The target is a fibroblast growth factor from a teleost fish. Its binding site lies mostly on strands, where aromatic and aliphatic side chains are flanked by charged ones.

Target sequence: MRLWTLPWKLLQVVLVFSRVCVCACEGERHTRNYDYMEGGDVRIRRLYSRTQWFLTIDEYGNISGTQDPNNCYSVLEIRTVSEGGVLAIKGLKSQFYISMNRSGMLQGKKDYNDSCDFKEVFLENYYTAYSSVKWTKNGREMFISLSQKGRPLKGKKTRKESVASHFIPRKCSEDEKKLA

Starting minibinder, 73 residues: MFEVVKLHVELSSPEEMTEGMKELLKAIEEYEKKGGKDPEKFKKKLKKIKKKLEKEGDPDLARVVEKLYANLQ

Predicted starting complex, target first:
Amino acid sequence: MRLWTLPWKLLQVVLVFSRVCVCACEGERHTRNYDYMEGGDVRIRRLYSRTQWFLTIDEYGNISGTQDPNNCYSVLEIRTVSEGGVLAIKGLKSQFYISMNRSGMLQGKKDYNDSCDFKEVFLENYYTAYSSVKWTKNGREMFISLSQKGRPLKGKKTRKESVASHFIPRKCSEDEKKLA
Amino acid sequence: MFEVVKLHVELSSPEEMTEGMKELLKAIEEYEKKGGKDPEKFKKKLKKIKKKLEKEGDPDLARVVEKLYANLQ
């Protein structure tokens, strides 16, 4: 049972290939004080899926997954919108909010609206799931998801118990915040 | 159960682990090595670890430790 070492070896291979991506994402970024953006209700995180992808929102507002731990589009601003664990998720670099439409499709939106509201649920298995506040399908909650191929499923094909809907929010380092 | 908790640690600090993270992994290893025979000693360690993680600015992992504590009931 050497789970710790096996993922690390695979990660080392990915890191070699991702050096090109890191260089492509390195812009001239002046130091910014992100502390005021974290004023009690803001978190800067990556979301690592149980299907082994970091959630991304790219420059076109497309939502998908990456296996590159240095992908700058995976750095997310998670802001509390209201009590009860309701939050909005925005790509820090792309400035797109995650939204879910009536049909359960995820899409990026430049302007916040209530389709960007998600309820955070900390599960008994130590994963976190995010369900749409605004949209249900036949009375069933619909969840942010990444499939085994790193693509979103339609929300109606998701469940609270689905592996594809399970994430670990990972704290970002100061260096990771600067790259976004 | 412990595999996911360990995953939280591994994802959070691939380069350098905080003292709270190191203590959590060590406490889990010791508890597993003893076959889970002394849950009360483990729970006492988890309380201290949770406080240390909070001081280190890791509320996400502190929340995981709190749930681990609760599941040992």
């Amino acid at each position: 049972m050497r789970l710790w070492t096996l993922p690390w070896k695979l990660l080392q291979v990915v890191l070699v290939f991702s050096r090109v991506c890191v260089c492509a994402c390195e812009g001239e970024r002046h130091t910014r004080n992100y502390d005021y953006m974290e004023g009690g209700d803001v978190r800067i995180r990556r979301l690592y899926s149980r299907t082994q992808w970091f959630l991304t929102i790219d420059e076109y507002g497309n939502i998908s997954g990456t296996q590159d731990p240095n992908n700058c589009y995976s750095v997310l601003e998670i802001r509390t919108v209201s009590e009860g664990g309701v939050l909005a998720i925005k790509g820090l670099k792309s400035q797109f909010y995650i939204s879910m439409n009536r049909s359960g499709m995820l899409q990026g939106k430049k302007d916040y609206n209530d389709s960007c509201d998600f309820k955070e649920v900390f599960l008994e298995n130590y994963y976190t799931a995010y369900s749409s506040v605004k949209w249900t399908k036949n009375g069933r909650e619909m969840f942010i998801s990444l499939s085994q191929k790193g693509r979103p499923l339609k929300g109606k094909k998701t469940r609270k118990e689905s592996v594809a809907s399970h994430f670990i929010p990972r704290k970002c380092s100061e260096d990771e915040k600067k790259l976004a | 159960m412990f595999e996911v908790v360990k995953l939280h640690v591994e994802l959070s600090s691939p380069e350098e682990m905080t003292e709270g993270m190191k203590e959590l992994l060590k406490a889990i290893e010791e508890y597993e090595k003893k076959g889970g025979k002394d849950p009360e000693k483990f729970k006492k360690k988890l309380k201290k670890i949770k406080k240390k993680l909070e001081k280190e600015g890791d509320p996400d992992l502190a929340r995981v430790v709190e749930k681990l504590y609760a599941n040992l009931q």

The binder's first and fourth helices meet around target Tyr126. All structures and effects here are computed, and none has been confirmed by experiment. Each step makes one or two swaps in the incumbent, the best design so far.

What would you expect from asparagine in place of Asp60? Expect weaker binding. On the fourth helix, aspartate forms a salt bridge with target Arg45. Neutral asparagine only grazes that residue and the binder shifts, suggesting that the negative charge helps anchor it.

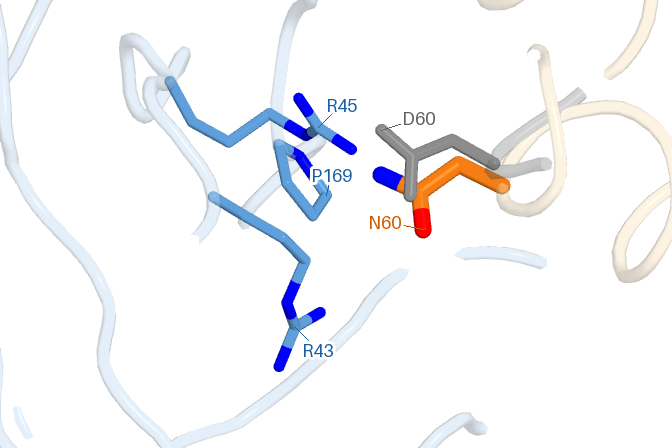
Asparagine (orange) in place of Asp60 (gray), with target Arg43, Arg45 and Pro169 in blue. Each close-up shows one of several predicted models, with close polar atoms joined by dashes; only those that persist from model to model count as bonds in the text.

Is glutamate in place of Gly36 tolerated without loss of predicted affinity? Yes, it even improves, and this variant becomes the incumbent. Neither residue makes lasting contact from this loop, so the effect is presumably indirect. Elsewhere, binder Glu16 and Asp60 gain salt bridges to target Arg170 and Arg43 respectively, while target Lys171 trades a hydrogen bond with binder Gly57 for packing against binder Asp58.

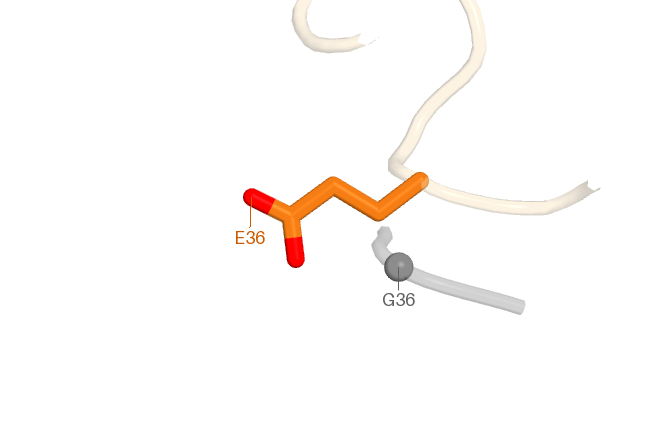
Glutamate in place of Gly36, with no target residue near enough to draw.

With lysine in place of Arg63 and glutamine in place of Lys67, is modelled binding better, worse or the same? About the same, so the incumbent stays. These fourth-helix positions lose their salt bridges to target Glu120 and Glu124 but keep their packing. A new hydrogen bond from binder Asn71 to the backbone of target Glu124 may compensate.

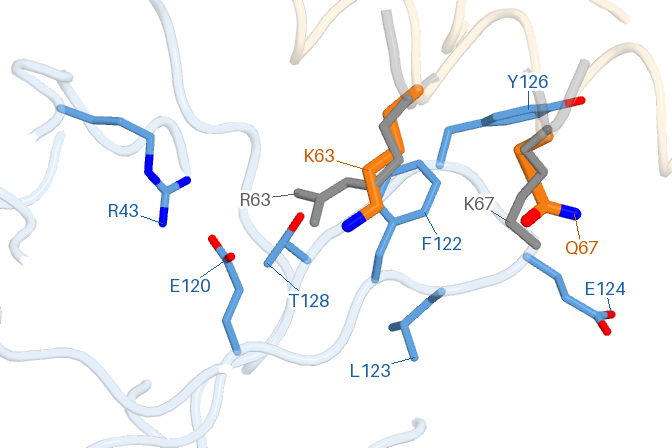
Lysine in place of Arg63 and glutamine in place of Lys67, near target Glu120, Phe122, Glu124 and Tyr126.

Is predicted binding diminished by asparagine in place of Lys67? Yes, greatly. Lysine lies across target Phe122, Glu124 and Tyr126, whereas asparagine reaches only the tyrosine, and binder Arg63 and Val64 lose contacts too. Since the longer glutamine is tolerated in the previous pair, reach seems to matter more than charge.

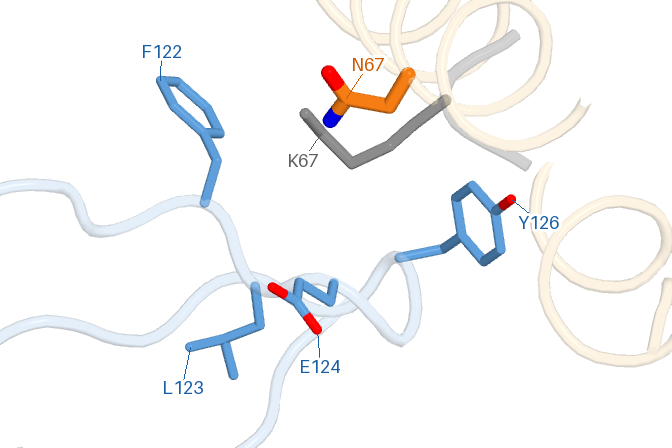
Asparagine in place of Lys67, beside target Phe122, Leu123, Glu124 and Tyr126.

Is complex formation favoured or disfavoured by aspartate in place of His8 and lysine in place of Glu16? Strongly disfavoured in the prediction. First-helix His8 normally hydrogen-bonds to the backbone of target Tyr126, and the loop's Glu16 pairs with target Arg170. The variant cannot be placed reliably; the shortened side chain, the reversed charge or both could be responsible.

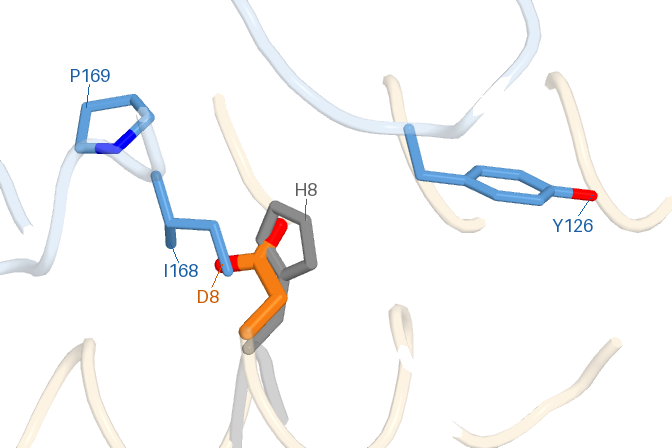
Aspartate in place of His8, overlaid on the earlier pose near target Tyr126, Ile168 and Pro169.

What would you expect from methionine in place of Leu11 and glutamine in place of Arg63? Expect much weaker binding. On the first helix, methionine still rests against target Tyr48, Ile168 and Arg170 but loses the backbone hydrogen bond to that arginine. Glutamine gives up the salt bridge to target Glu120. The binder also shifts and its Glu16 disengages, with neither swap separately to blame.

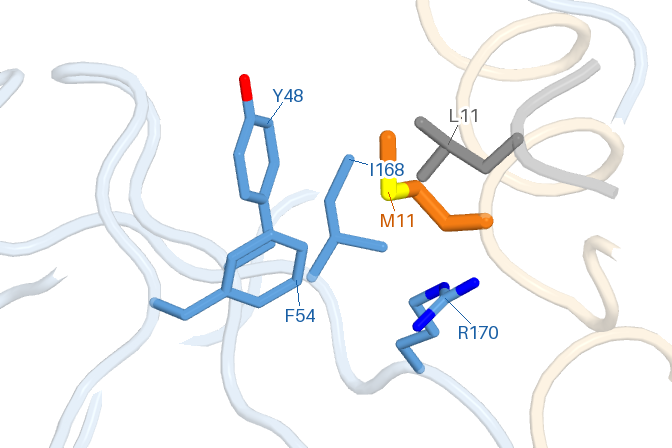
Methionine in place of Leu11, with the old binder overlaid on the new pose, near target Tyr48, Phe54, Ile168 and Arg170.

Are glutamate in place of Gly57 and tyrosine in place of Arg63 tolerated? No, predicted affinity falls sharply. Loop position 57 hardly meets the target in either form. Tyrosine keeps contact with target Phe122 but cannot form a salt bridge with target Glu120, and the binder shifts again. Given the tolerance for lysine, a positive charge at 63 may help, though no swap isolates it.

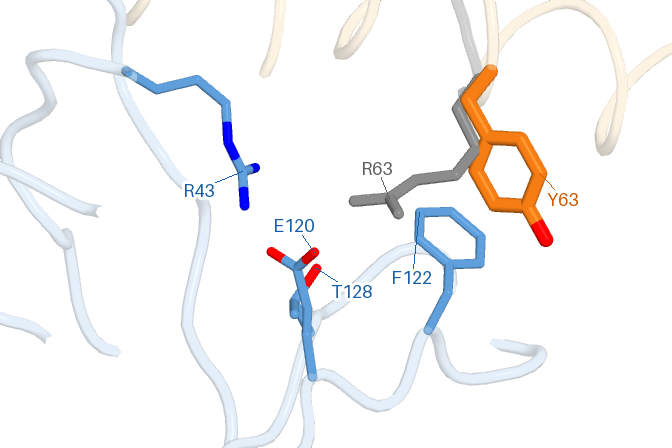
Tyrosine in place of Arg63, near target Arg43, Glu120, Phe122 and Thr128.

With methionine in place of Leu7 and leucine in place of Lys67, is computed binding better, worse or the same? Worse. First-helix position 7 touches target Ile168 either way. Leucine at 67 loses both the contact with target Phe122 and the salt bridge to target Glu124, making it the likelier, though unproven, cause.

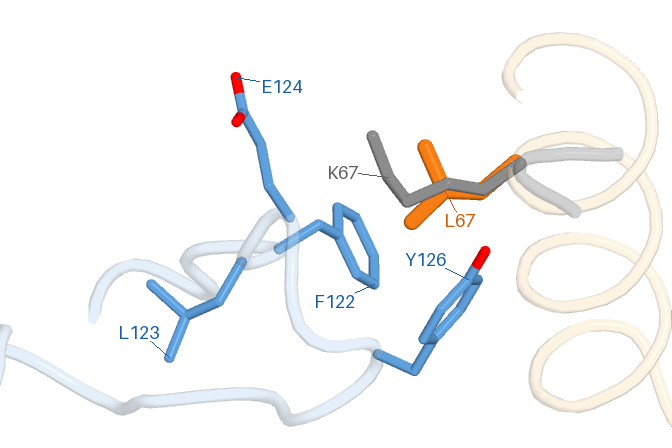
Leucine in place of Lys67, beside target Phe122, Glu124 and Tyr126.

Is predicted binding diminished by glutamate in place of both Met17 and Asp60? Yes, it is. Loop position 17 has no lasting target contact, and the longer acid at 60 still pairs with target Arg43 and Arg45, though it leaves target Pro169. Binder Leu11 and Glu16 lose their polar links to target Arg170, which may explain the decline.

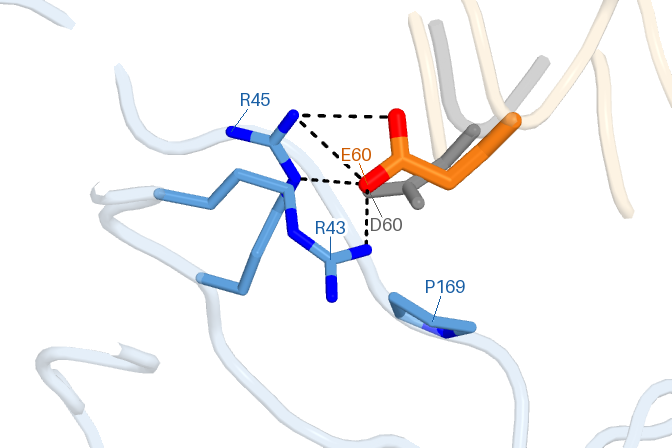
Glutamate in place of Asp60, near target Arg43, Arg45 and Pro169.

Is complex formation favoured or disfavoured by phenylalanine in place of Glu16? Neither, by prediction, and the incumbent stays. The salt bridge to target Arg170 goes, but so does a likely repulsion from target Glu176, and the ring settles against target Ser173 and Asp175. These changes may roughly cancel.

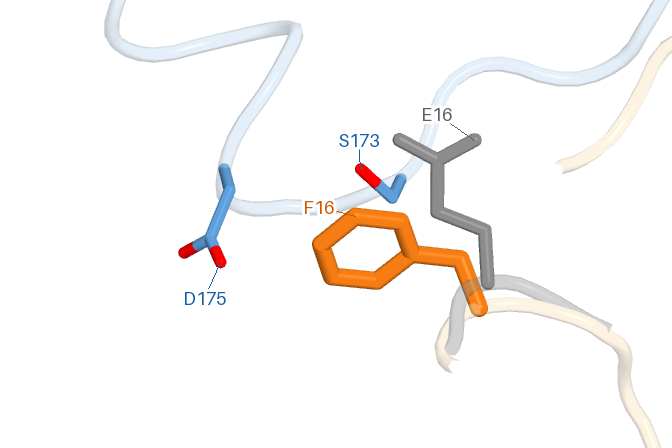
Phenylalanine in place of Glu16, with the old binder overlaid on the new pose, near target Ser173 and Asp175.

What would you expect from glycine in place of Ser13 and aspartate in place of Asn71? Expect stronger binding; both swaps are carried forward. Loop position 13 still only brushes target Arg170, and position 71, on the fourth helix, keeps its hydrogen bond to target Tyr126. The contacts do not explain the gain.

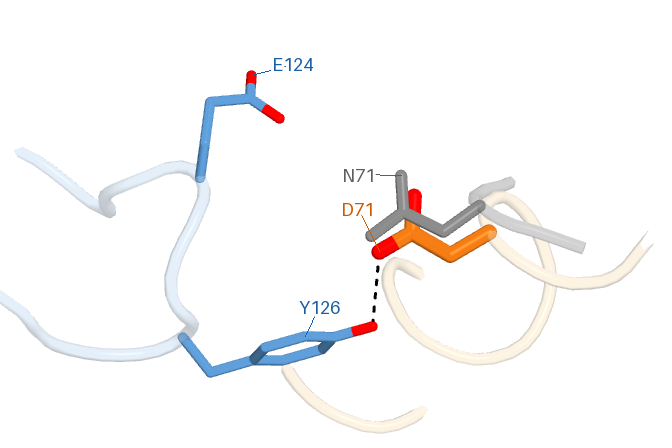
Aspartate in place of Asn71, beside target Glu124 and Tyr126.

Is proline in place of Leu68 tolerated? No, much of the predicted affinity is lost. Leucine only skims target Tyr126 in the incumbent, yet the variant has no dependable bound arrangement. Proline lacks the backbone hydrogen that helices rely on, so it probably distorts the fourth helix.

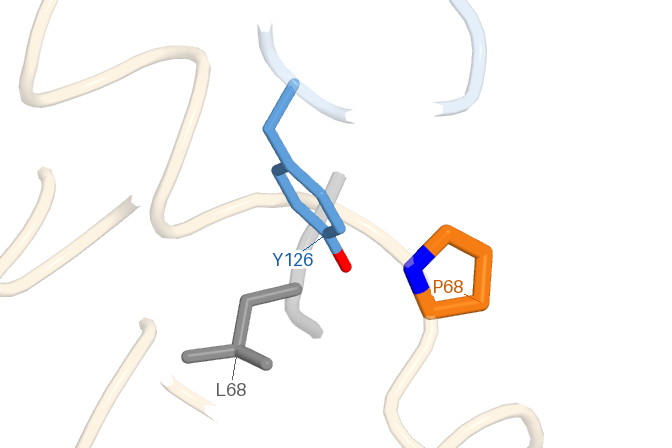
Proline in place of Leu68, overlaid on the earlier pose near target Tyr126.

With arginine in place of Met17 and valine in place of Ile28, is modelled binding better, worse or the same? Better, and the pair joins the incumbent. Neither the loop position nor second-helix position 28 holds a steady target contact before or after, so the benefit is unexplained and cannot be assigned to one swap.

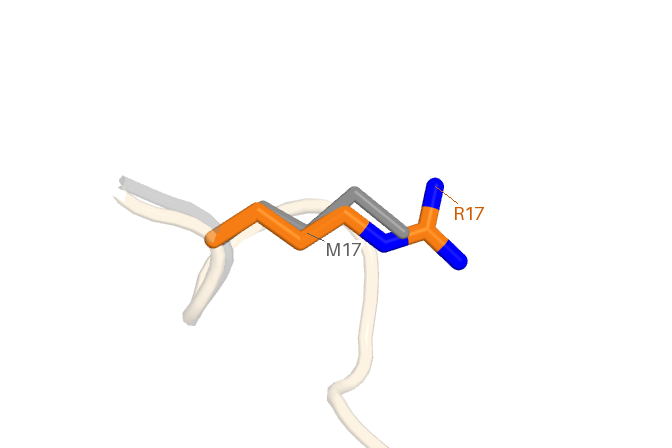
Arginine in place of Met17, with no target residue near enough to draw.

Is predicted binding diminished by leucine in place of His8 and threonine in place of Val64? Yes, severely. Leucine still meets target Ile168, but its side chain cannot hydrogen-bond to the backbone of target Tyr126. On the fourth helix, the more polar threonine loses valine's contact with target Phe122. Either loss could matter.

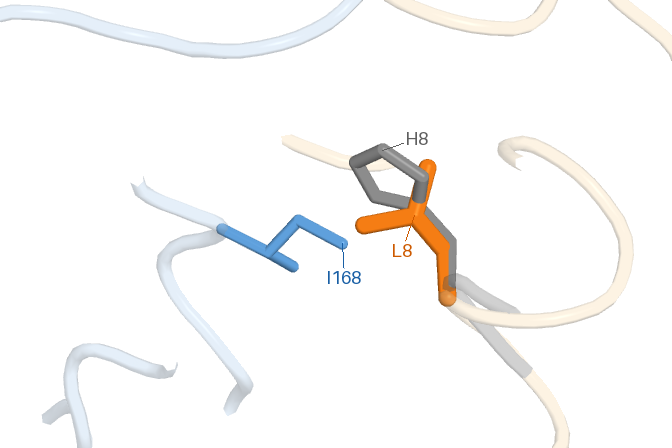
Leucine in place of His8, with the old binder overlaid on the new pose, beside target Ile168.

Is complex formation favoured or disfavoured by alanine in place of Leu11 and arginine in place of Lys67? Disfavoured, as computed. The small alanine no longer packs against target Ile168 or Arg170. Arginine gains a hydrogen bond to the backbone of target Leu123 but leaves target Glu124. Reduced packing at either position is a plausible cause.

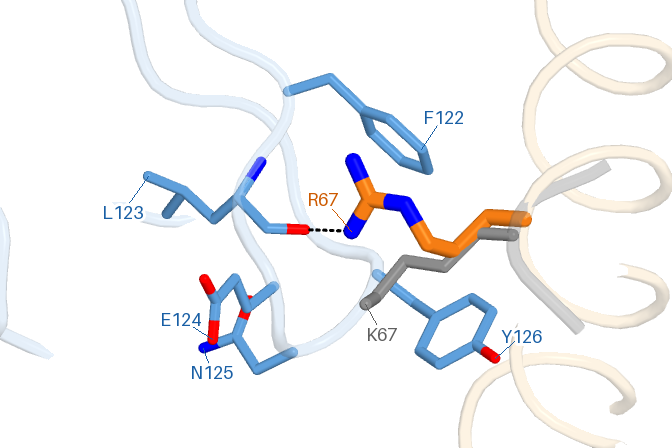
Arginine in place of Lys67, near target Phe122, Leu123, Glu124 and Tyr126.

What would you expect from leucine in place of Pro59 and arginine in place of Val64? Expect roughly unchanged binding, so neither is kept. Fourth-helix position 59 stays at the fringe. Arginine preserves the packing against target Phe122 and Tyr126 and adds hydrogen bonds to target Thr128 and the backbones of target Tyr126 and Phe167. Binder His8, however, moves its hydrogen bond to target Pro169 and binder Met21 leaves target Lys171, perhaps offsetting the additions.

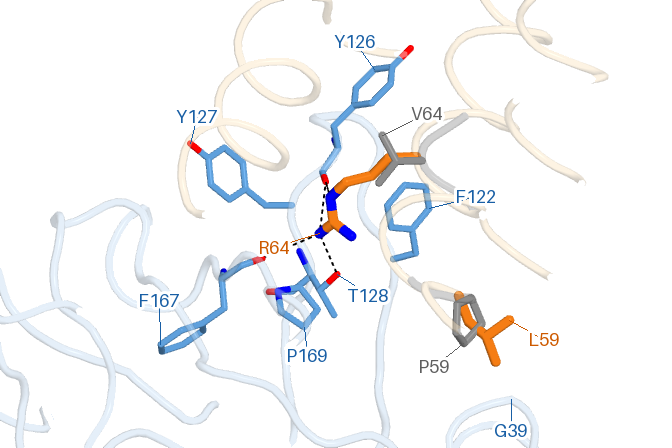
Leucine in place of Pro59 and arginine in place of Val64, with target Phe122, Tyr126, Thr128 and Phe167.

The best design carries Gly13, Arg17, Val28, Glu36 and Asp71, and is predicted to bind far better than the start.

Final sequence: MFEVVKLHVELSGPEERTEGMKELLKAVEEYEKKGEKDPEKFKKKLKKIKKKLEKEGDPDLARVVEKLYADLQ

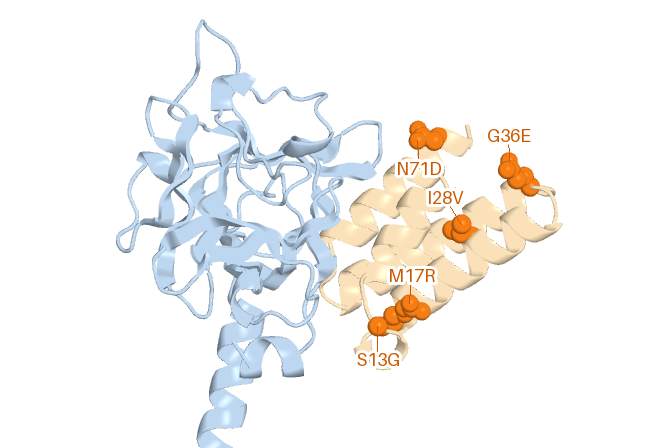
The whole final complex, with the target pale blue, the binder pale orange and side chains that differ from the start as orange spheres.

The predictions favour a binder that surrounds target Tyr126 with its Met1, Val4, Val5 and Val64, and covers target Ile168 with its Leu7 and Leu11. They favour a hydrogen-bonding histidine at 8, a hydrogen-bond partner for target Tyr126 at 71, aspartate at 60 facing the target's arginines, and probably a positive charge at 63. Position 64 does best when it reaches target Phe122, and 67 when a long side chain spans target Phe122, Glu124 and Tyr126. Several of these preferences rest on paired swaps or on contacts alone.

They disfavour neutralising Asp60, shortening Lys67 and putting proline at 68, within the fourth helix. Extra hydrogen bonds do not guarantee stronger predicted binding: the gains here come with the central contacts preserved and swaps made at the edge of the interface or away from it.